# Substitutions in a helical minibinder against a Phenylobacterium globin

Target, a globin sequence from Phenylobacterium sp.: MNSQAILDSLELVADRCEDPAPQVYERLFARYPETEALFVGDKRGAARGQMLRQATETLLDYLGPNIYAANFLKAELRNHDDIGVPGEIFPRFYQAMAEAFADILGEDWTPDMQGAWNDLTAQVEQIVQGEPQTI

Starting minibinder, 72 residues: MIEKVLKSYKGSLEFIRENSKSPEEITKLLAMLYEKLAATPEIFADMGELTEKEEKEIQEFIEEVKMLIAQQ

The site was largely helical. Binder helix 1 ran along the target from Asn71 to Asp82, with binder Ser8 hydrogen bonding to target Asn79 and Asp82. Helix 2 covered the target's aromatic Tyr68 and Phe72, passed its Gln54, and reached its loop at Gly41 to Arg44.

All structures and binding effects described here were computed, not measured. Each round started from the best design so far, and substitutions were carried forward only where stated.

## Round 1: K21Y/M47E

Binder Lys21, in a loop, had no stable target contact, while Met47 in helix 2 rested against target Gly41. Predicted affinity was far lower with the pair, and the binder could no longer be placed reliably on the target. A glutamate near target Asp42 may have been repelled, but no contacts were available to support this or to separate the substitutions.

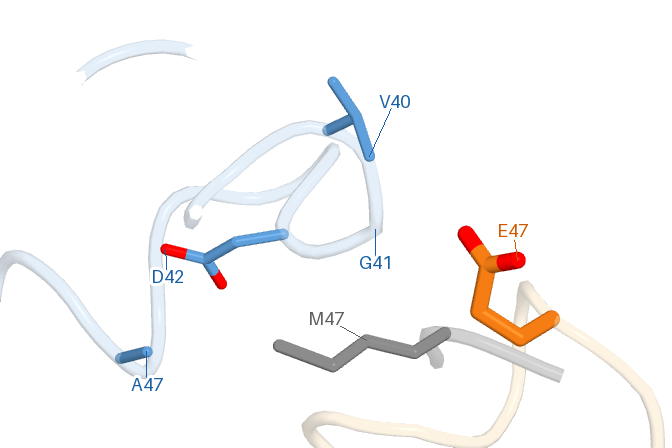
M47E near target Val40, Gly41, Asp42 and Ala47, with the old side chain gray, the new one orange and target residues blue. Dashes in these pictures mark polar contacts in a single prediction; the text counts only contacts that most of the models share.

## Round 2: K4F/E24D

Binder Lys4 in helix 1 grazed target Asp82 and Ile83, and Glu24 in helix 2 lay against target Ile67. The variant underperformed in silico. Phe4 only brushed target Ile83, and Asp24 kept its predecessor's contact. Elsewhere, binder Ala39 met target Gln50, but binder Ser8 lost its hydrogen bonds to target Asn79 and Asp82, a plausible source of the decline.

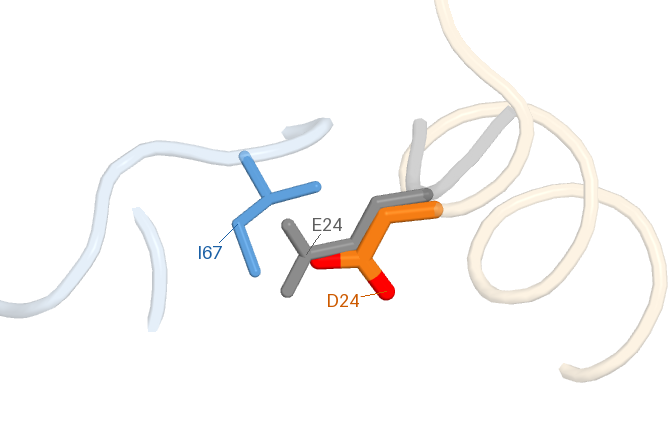
E24D beside target Ile67.

## Round 3: M32K/E35R

In binder helix 2, Met32 packed against target Gln54, Tyr68 and Phe72. Glu35 formed a salt bridge with target Arg53 and a hydrogen bond with Gln54, close to the target's like-charged Glu57. Predicted affinity was lower than for the best design so far.

Both new side chains paired with target Glu57, and Lys32 preserved the methionine's packing. Arg35, however, gave up the links to target Arg53 and Gln54, and binder Ser8 lost its hydrogen bond to target Asp82. These losses apparently outweighed the new charge pairs.

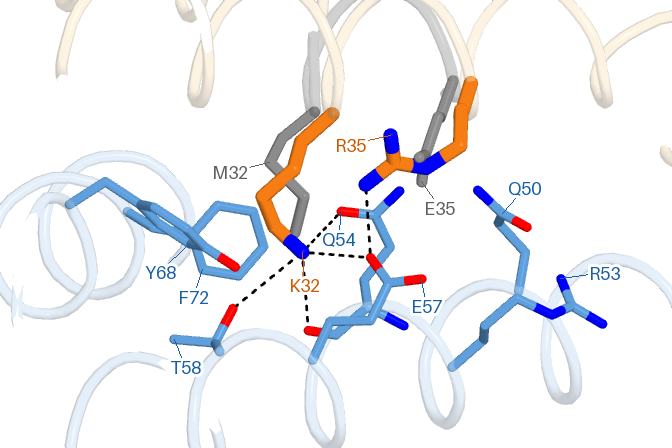
M32K/E35R among target Gln50, Arg53, Gln54, Glu57, Tyr68 and Phe72.

## Round 4: N19S/M47T

The backbone of binder Asn19 in helix 1 hydrogen bonded to target Asn71, and binder Met47 touched target Gly41. This combination underperformed in silico. Thr47 maintained the loop contact, whereas Ser19 scarcely reached target Asn71 and binder Ser8 no longer bonded to target Asp82. Weaker polar anchoring of helix 1 was a possible cause.

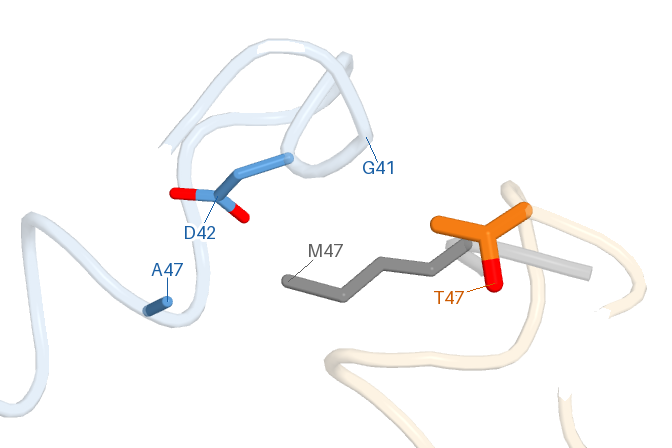
M47T near target Gly41, Asp42 and Ala47.

## Round 5: G11N/E35Y

Binder Gly11 in helix 1 lay just within reach of target Arg78, while Glu35 engaged target Arg53 and Gln54. The substitutions lowered predicted affinity. Asn11 gained a hydrogen bond to target Asp82, but binder Ser8 lost its own to target Asn79 and Asp82, suggesting competition between neighbors on the helix. Tyr35, uncharged and bulky, only skimmed target Gln50 and Gln54 and offered no replacement for the salt bridge.

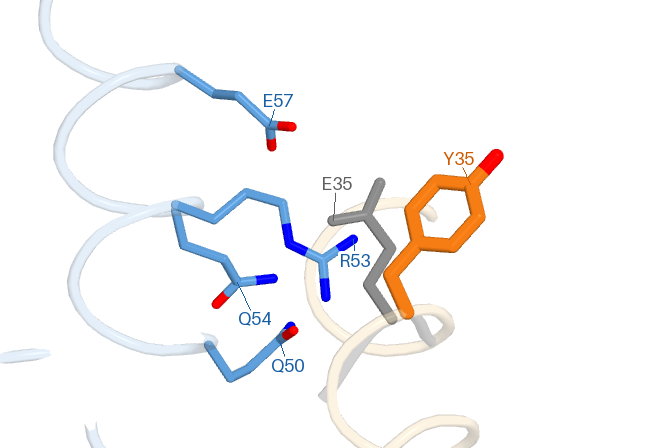
E35Y with target Gln50, Arg53, Gln54 and Glu57.

## Round 6: K28H/A39L

Both positions belonged to binder helix 2, where Lys28 leaned on target Tyr68 and Ala39 hardly reached target Gln50. The variant outperformed the best design so far in silico, and both substitutions were carried forward.

His28 stayed against target Tyr68, while Leu39 packed against target Ala46 and Gln50. Target Asn79 gained contacts with binder Tyr9, Lys36 and the Ser8 backbone, although binder Ile43 left target Ala46 and Ala47. Leucine may have buried surface that alanine was too small to cover, but its effect was not separated from that of His28.

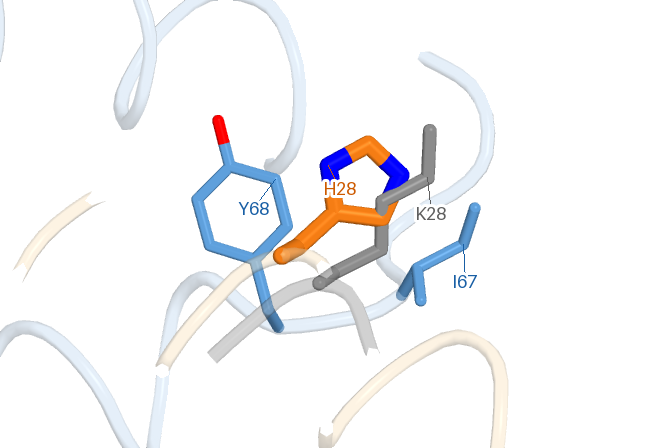
K28H beside target Ile67 and Tyr68.

## Round 7: I26A/T40I

Neither Ile26 nor Thr40 in binder helix 2 made a lasting contact with the target. Predicted affinity was higher after their replacement, and the pair was retained. Ala26 and Ile40 also stayed clear of the target, and binder Asp46 lost a backbone hydrogen bond to target Lys43, so the contacts did not explain the gain. An effect on the binder's own helix stability or packing was possible.

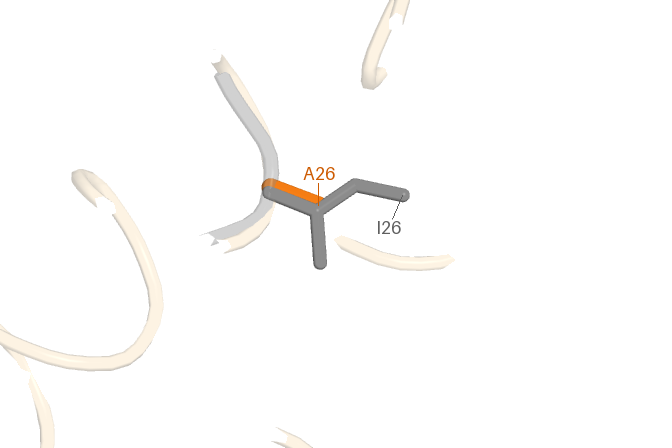
I26A, with no target residue near enough to be drawn.

## Round 8: Y9S/L29F

Binder Tyr9 in helix 1 lay against target Asn79, and Leu29 in helix 2 sat among target Tyr68, Asn71 and Phe72. In silico, the variant underperformed by a wide margin.

Ser9 kept only a glancing contact, and Phe29 exchanged target Tyr68 for Ala75. Binder Ser8 lost its hydrogen bonds to target Asn79 and Asp82. Removing one aromatic ring and adding another in the middle of the interface may have shifted the helices, although either substitution could have dominated.

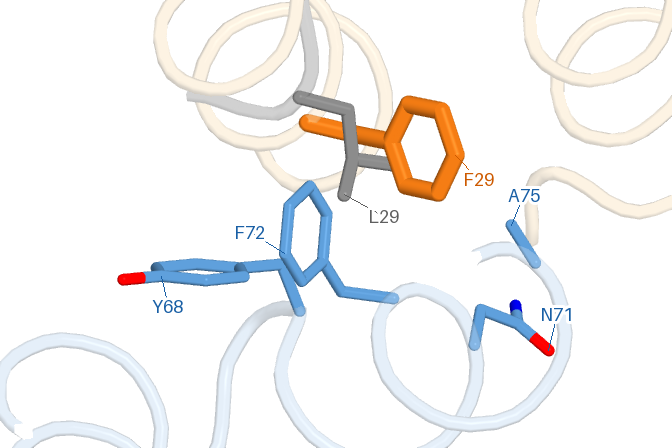
L29F among target Tyr68, Asn71, Phe72 and Ala75.

## Round 9: F15E/M32K

Binder Phe15 in helix 1 covered target Asn71, Lys74 and Ala75, and Met32 covered target Gln54, Tyr68 and Phe72. Predicted affinity was essentially unchanged.

Glu15 formed a salt bridge with target Arg78. Lys32 paired with target Glu57 while retaining the packing, as its long aliphatic stem allowed. These gains may have been offset by the loss of the phenylalanine's contacts and of backbone hydrogen bonds from binder Ser8 and Asn19. The tolerance of M32K here pointed to E35R as the likelier liability in round 3.

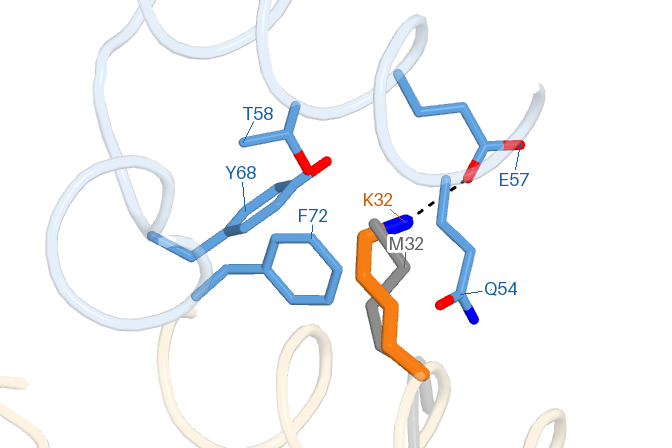
M32K with target Gln54, Glu57, Thr58, Tyr68 and Phe72.

## Round 10: F15E/L39I

Binder Phe15 contacted target Asn71, Lys74 and Ala75, while Leu39 contacted target Ala46 and Gln50. The variant roughly matched the best design so far in silico. Glu15 again paired with target Arg78, Ile39 settled against target Ala47 and Gln50, and binder Asp46 lost a salt bridge with target Arg44. The exchanged contacts seemed to be of similar worth.

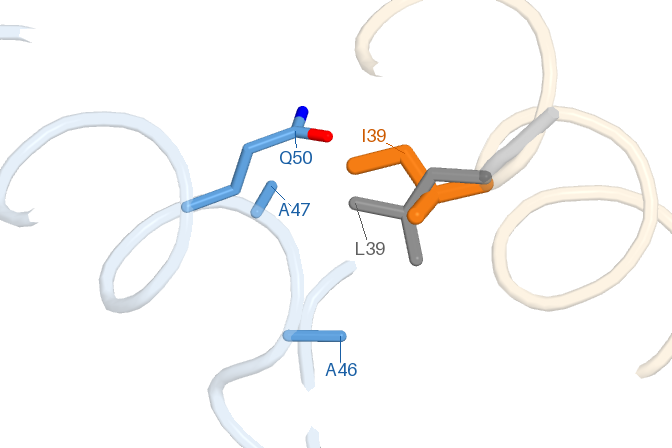
L39I beside target Ala46, Ala47 and Gln50.

## Round 11: Y9R/I43M

Binder Tyr9 packed against target Asn79, and Ile43 in helix 2 was by now back against target Ala47. Predicted affinity came out lower. Met43 preserved the alanine contact, but Arg9 found no stable partner, and binder Ser8 disengaged from target Asp82. Together with round 8, this suggested that Tyr9 helped seat helix 1, though it was never replaced alone.

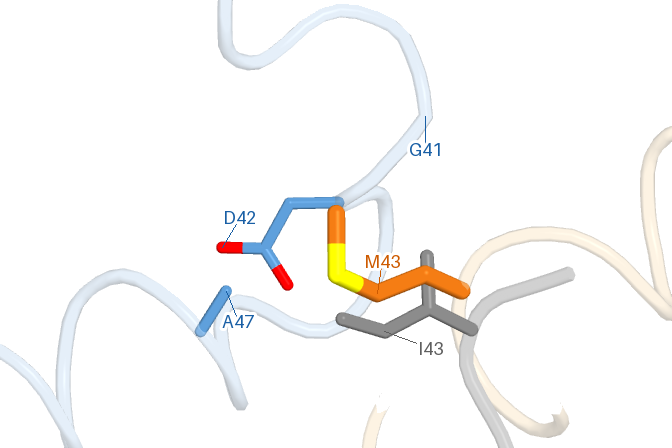
I43M near target Gly41, Asp42 and Ala47.

## Round 12: K21R/L39I

Lys21 in the binder loop lightly touched target Asn71, and Leu39 rested on target Ala46 and Gln50. There was no appreciable change in predicted affinity. Arg21 hydrogen bonded to the backbone of target Ile67, and Ile39 again met target Ala47 and Gln50. A peripheral hydrogen bond competing with water may have added little, and either branched aliphatic residue appeared to suit position 39.

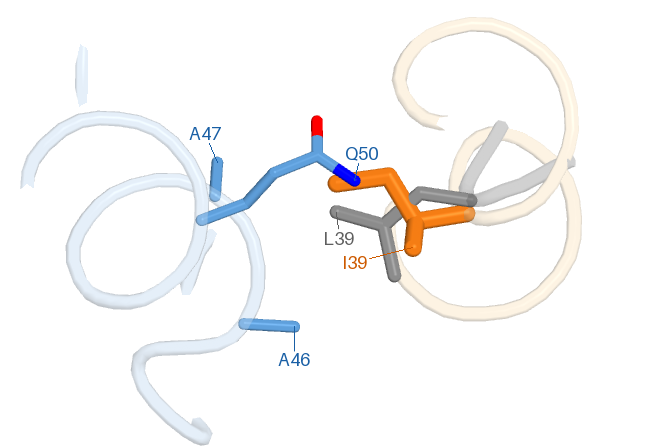
L39I with target Ala46, Ala47 and Gln50.

## Round 13: E35V/K36R

In binder helix 2, Glu35 hydrogen bonded to target Gln54 and, through its backbone, to target Gln50. Lys36 formed a salt bridge with target Glu76 and a hydrogen bond with target Asn79. The resulting design underperformed in silico.

Arg36 kept the salt bridge, packed against target Met51 and Gln54, and hydrogen bonded to the latter. Val35 offered only packing against target Gln50, and binder Ser8 lost its bond to target Asp82. As with arginine and tyrosine at position 35, losing the glutamate's polar contacts was a plausible cost.

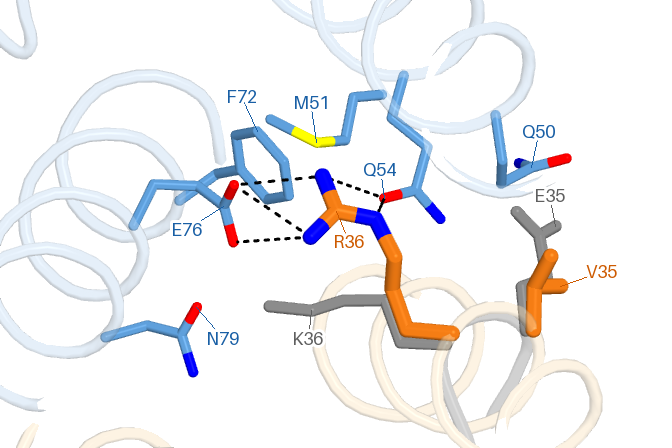
E35V/K36R among target Gln50, Met51, Gln54, Phe72, Glu76 and Asn79.

## Round 14: H28M/I43Y

Binder His28 lay against target Tyr68, and Ile43 against target Ala47. In silico, the pair performed about as well as the best design so far. Met28 spanned target Ile67 and Tyr68. Tyr43 reached target Gly41 and Asp42 and hydrogen bonded to the backbone of target Leu38. The added contacts brought no evident benefit, suggesting that both positions were permissive.

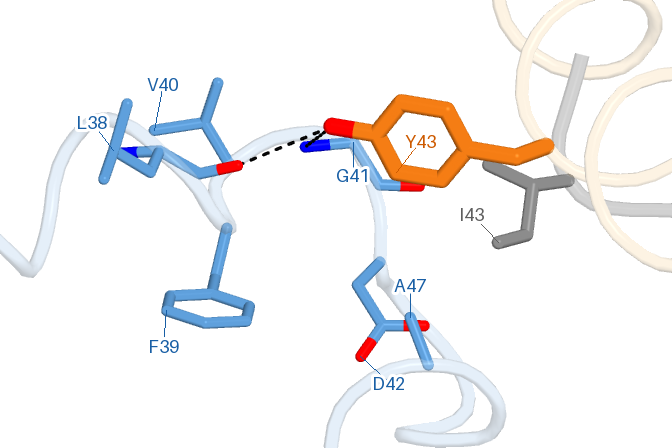
I43Y near target Leu38 to Asp42 and Ala47.

## Round 15: I2L/S12M

In binder helix 1, Ile2 had no persistent target contact, and Ser12 hydrogen bonded to target Asn79. Predicted affinity was higher, and both substitutions were kept.

Met12 packed against target Phe72 and Ala75, while Leu2 remained off the interface. Binder Lys36 moved its hydrogen bond from target Asn79 to Gln54 and also met target Phe72. The flexible, nonpolar methionine probably extended the hydrophobic center enough to repay the lost serine bond, although a contribution from Leu2 could not be excluded.

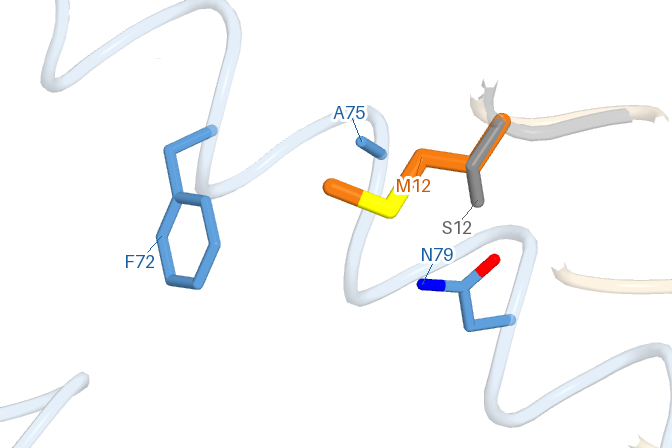
S12M beside target Phe72, Ala75 and Asn79.

## Round 16: F15Y/M47V

Binder Phe15 lay across target Asn71, Lys74 and Ala75, and Met47 touched target Gly41. Predicted affinity stayed about level. Tyr15 added a hydrogen bond to target Asn71 but left target Lys74, while Val47 contacted target Gly41 and Lys43. Preserving aromatic and nonpolar character, respectively, probably kept the effect small.

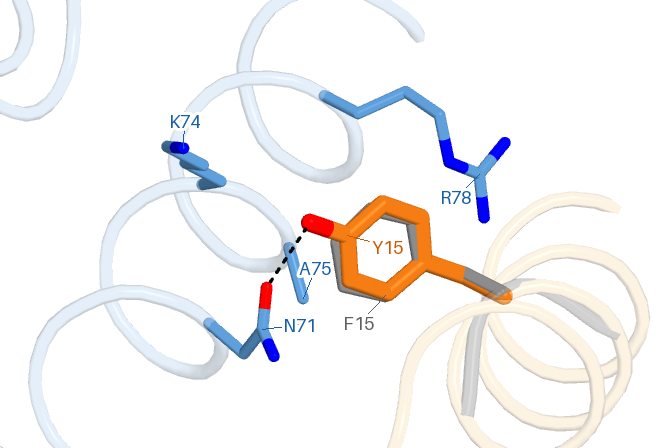
F15Y with target Asn71, Lys74, Ala75 and Arg78.

## The final design

The overall best design arose in round 15 and carried I2L/S12M/I26A/K28H/A39L/T40I. It far outperformed the starting design in silico, and its interface was predicted with confidence.

Final sequence: MLEKVLKSYKGMLEFIRENSKSPEEATHLLAMLYEKLALIPEIFADMGELTEKEEKEIQEFIEEVKMLIAQQ

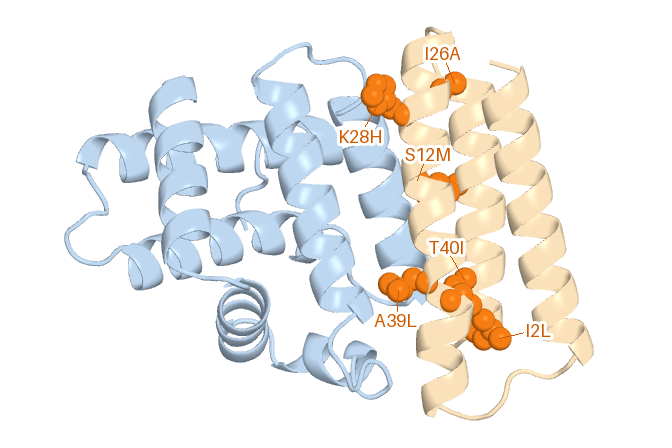
The whole final complex, with the target pale blue, the binder pale orange and side chains that differ from the start as orange spheres.

## What the predictions favored

The predictions favored a nonpolar center over target Tyr68, Phe72 and Ala75, supplied by binder Met12, Leu29 and Met32. Beside it, leucine or isoleucine at binder position 39 suited the surface around target Gln50.

Polar contacts framed this center. Binder Ser8, next to Tyr9, bonded to target Asn79 and Asp82, and the Asp82 bond disappeared in every underperforming variant that could be placed on the target. Binder Glu35 matched target Arg53 and Gln54, and binder Lys36 matched target Glu76.

Other binder positions appeared more tolerant: 15 accepted phenylalanine, tyrosine or glutamate, 28 histidine or methionine, 32 methionine or lysine, 43 isoleucine or tyrosine, and 47 methionine or valine. Extra salt bridges or hydrogen bonds at these positions gave no net predicted gain.

With the caveat that substitutions were always tested in pairs, the predictions argued against replacing binder Tyr9 or Glu35, enlarging Leu29 to phenylalanine, placing a negative charge at position 47, or making any change that pulled Ser8 away from target Asp82.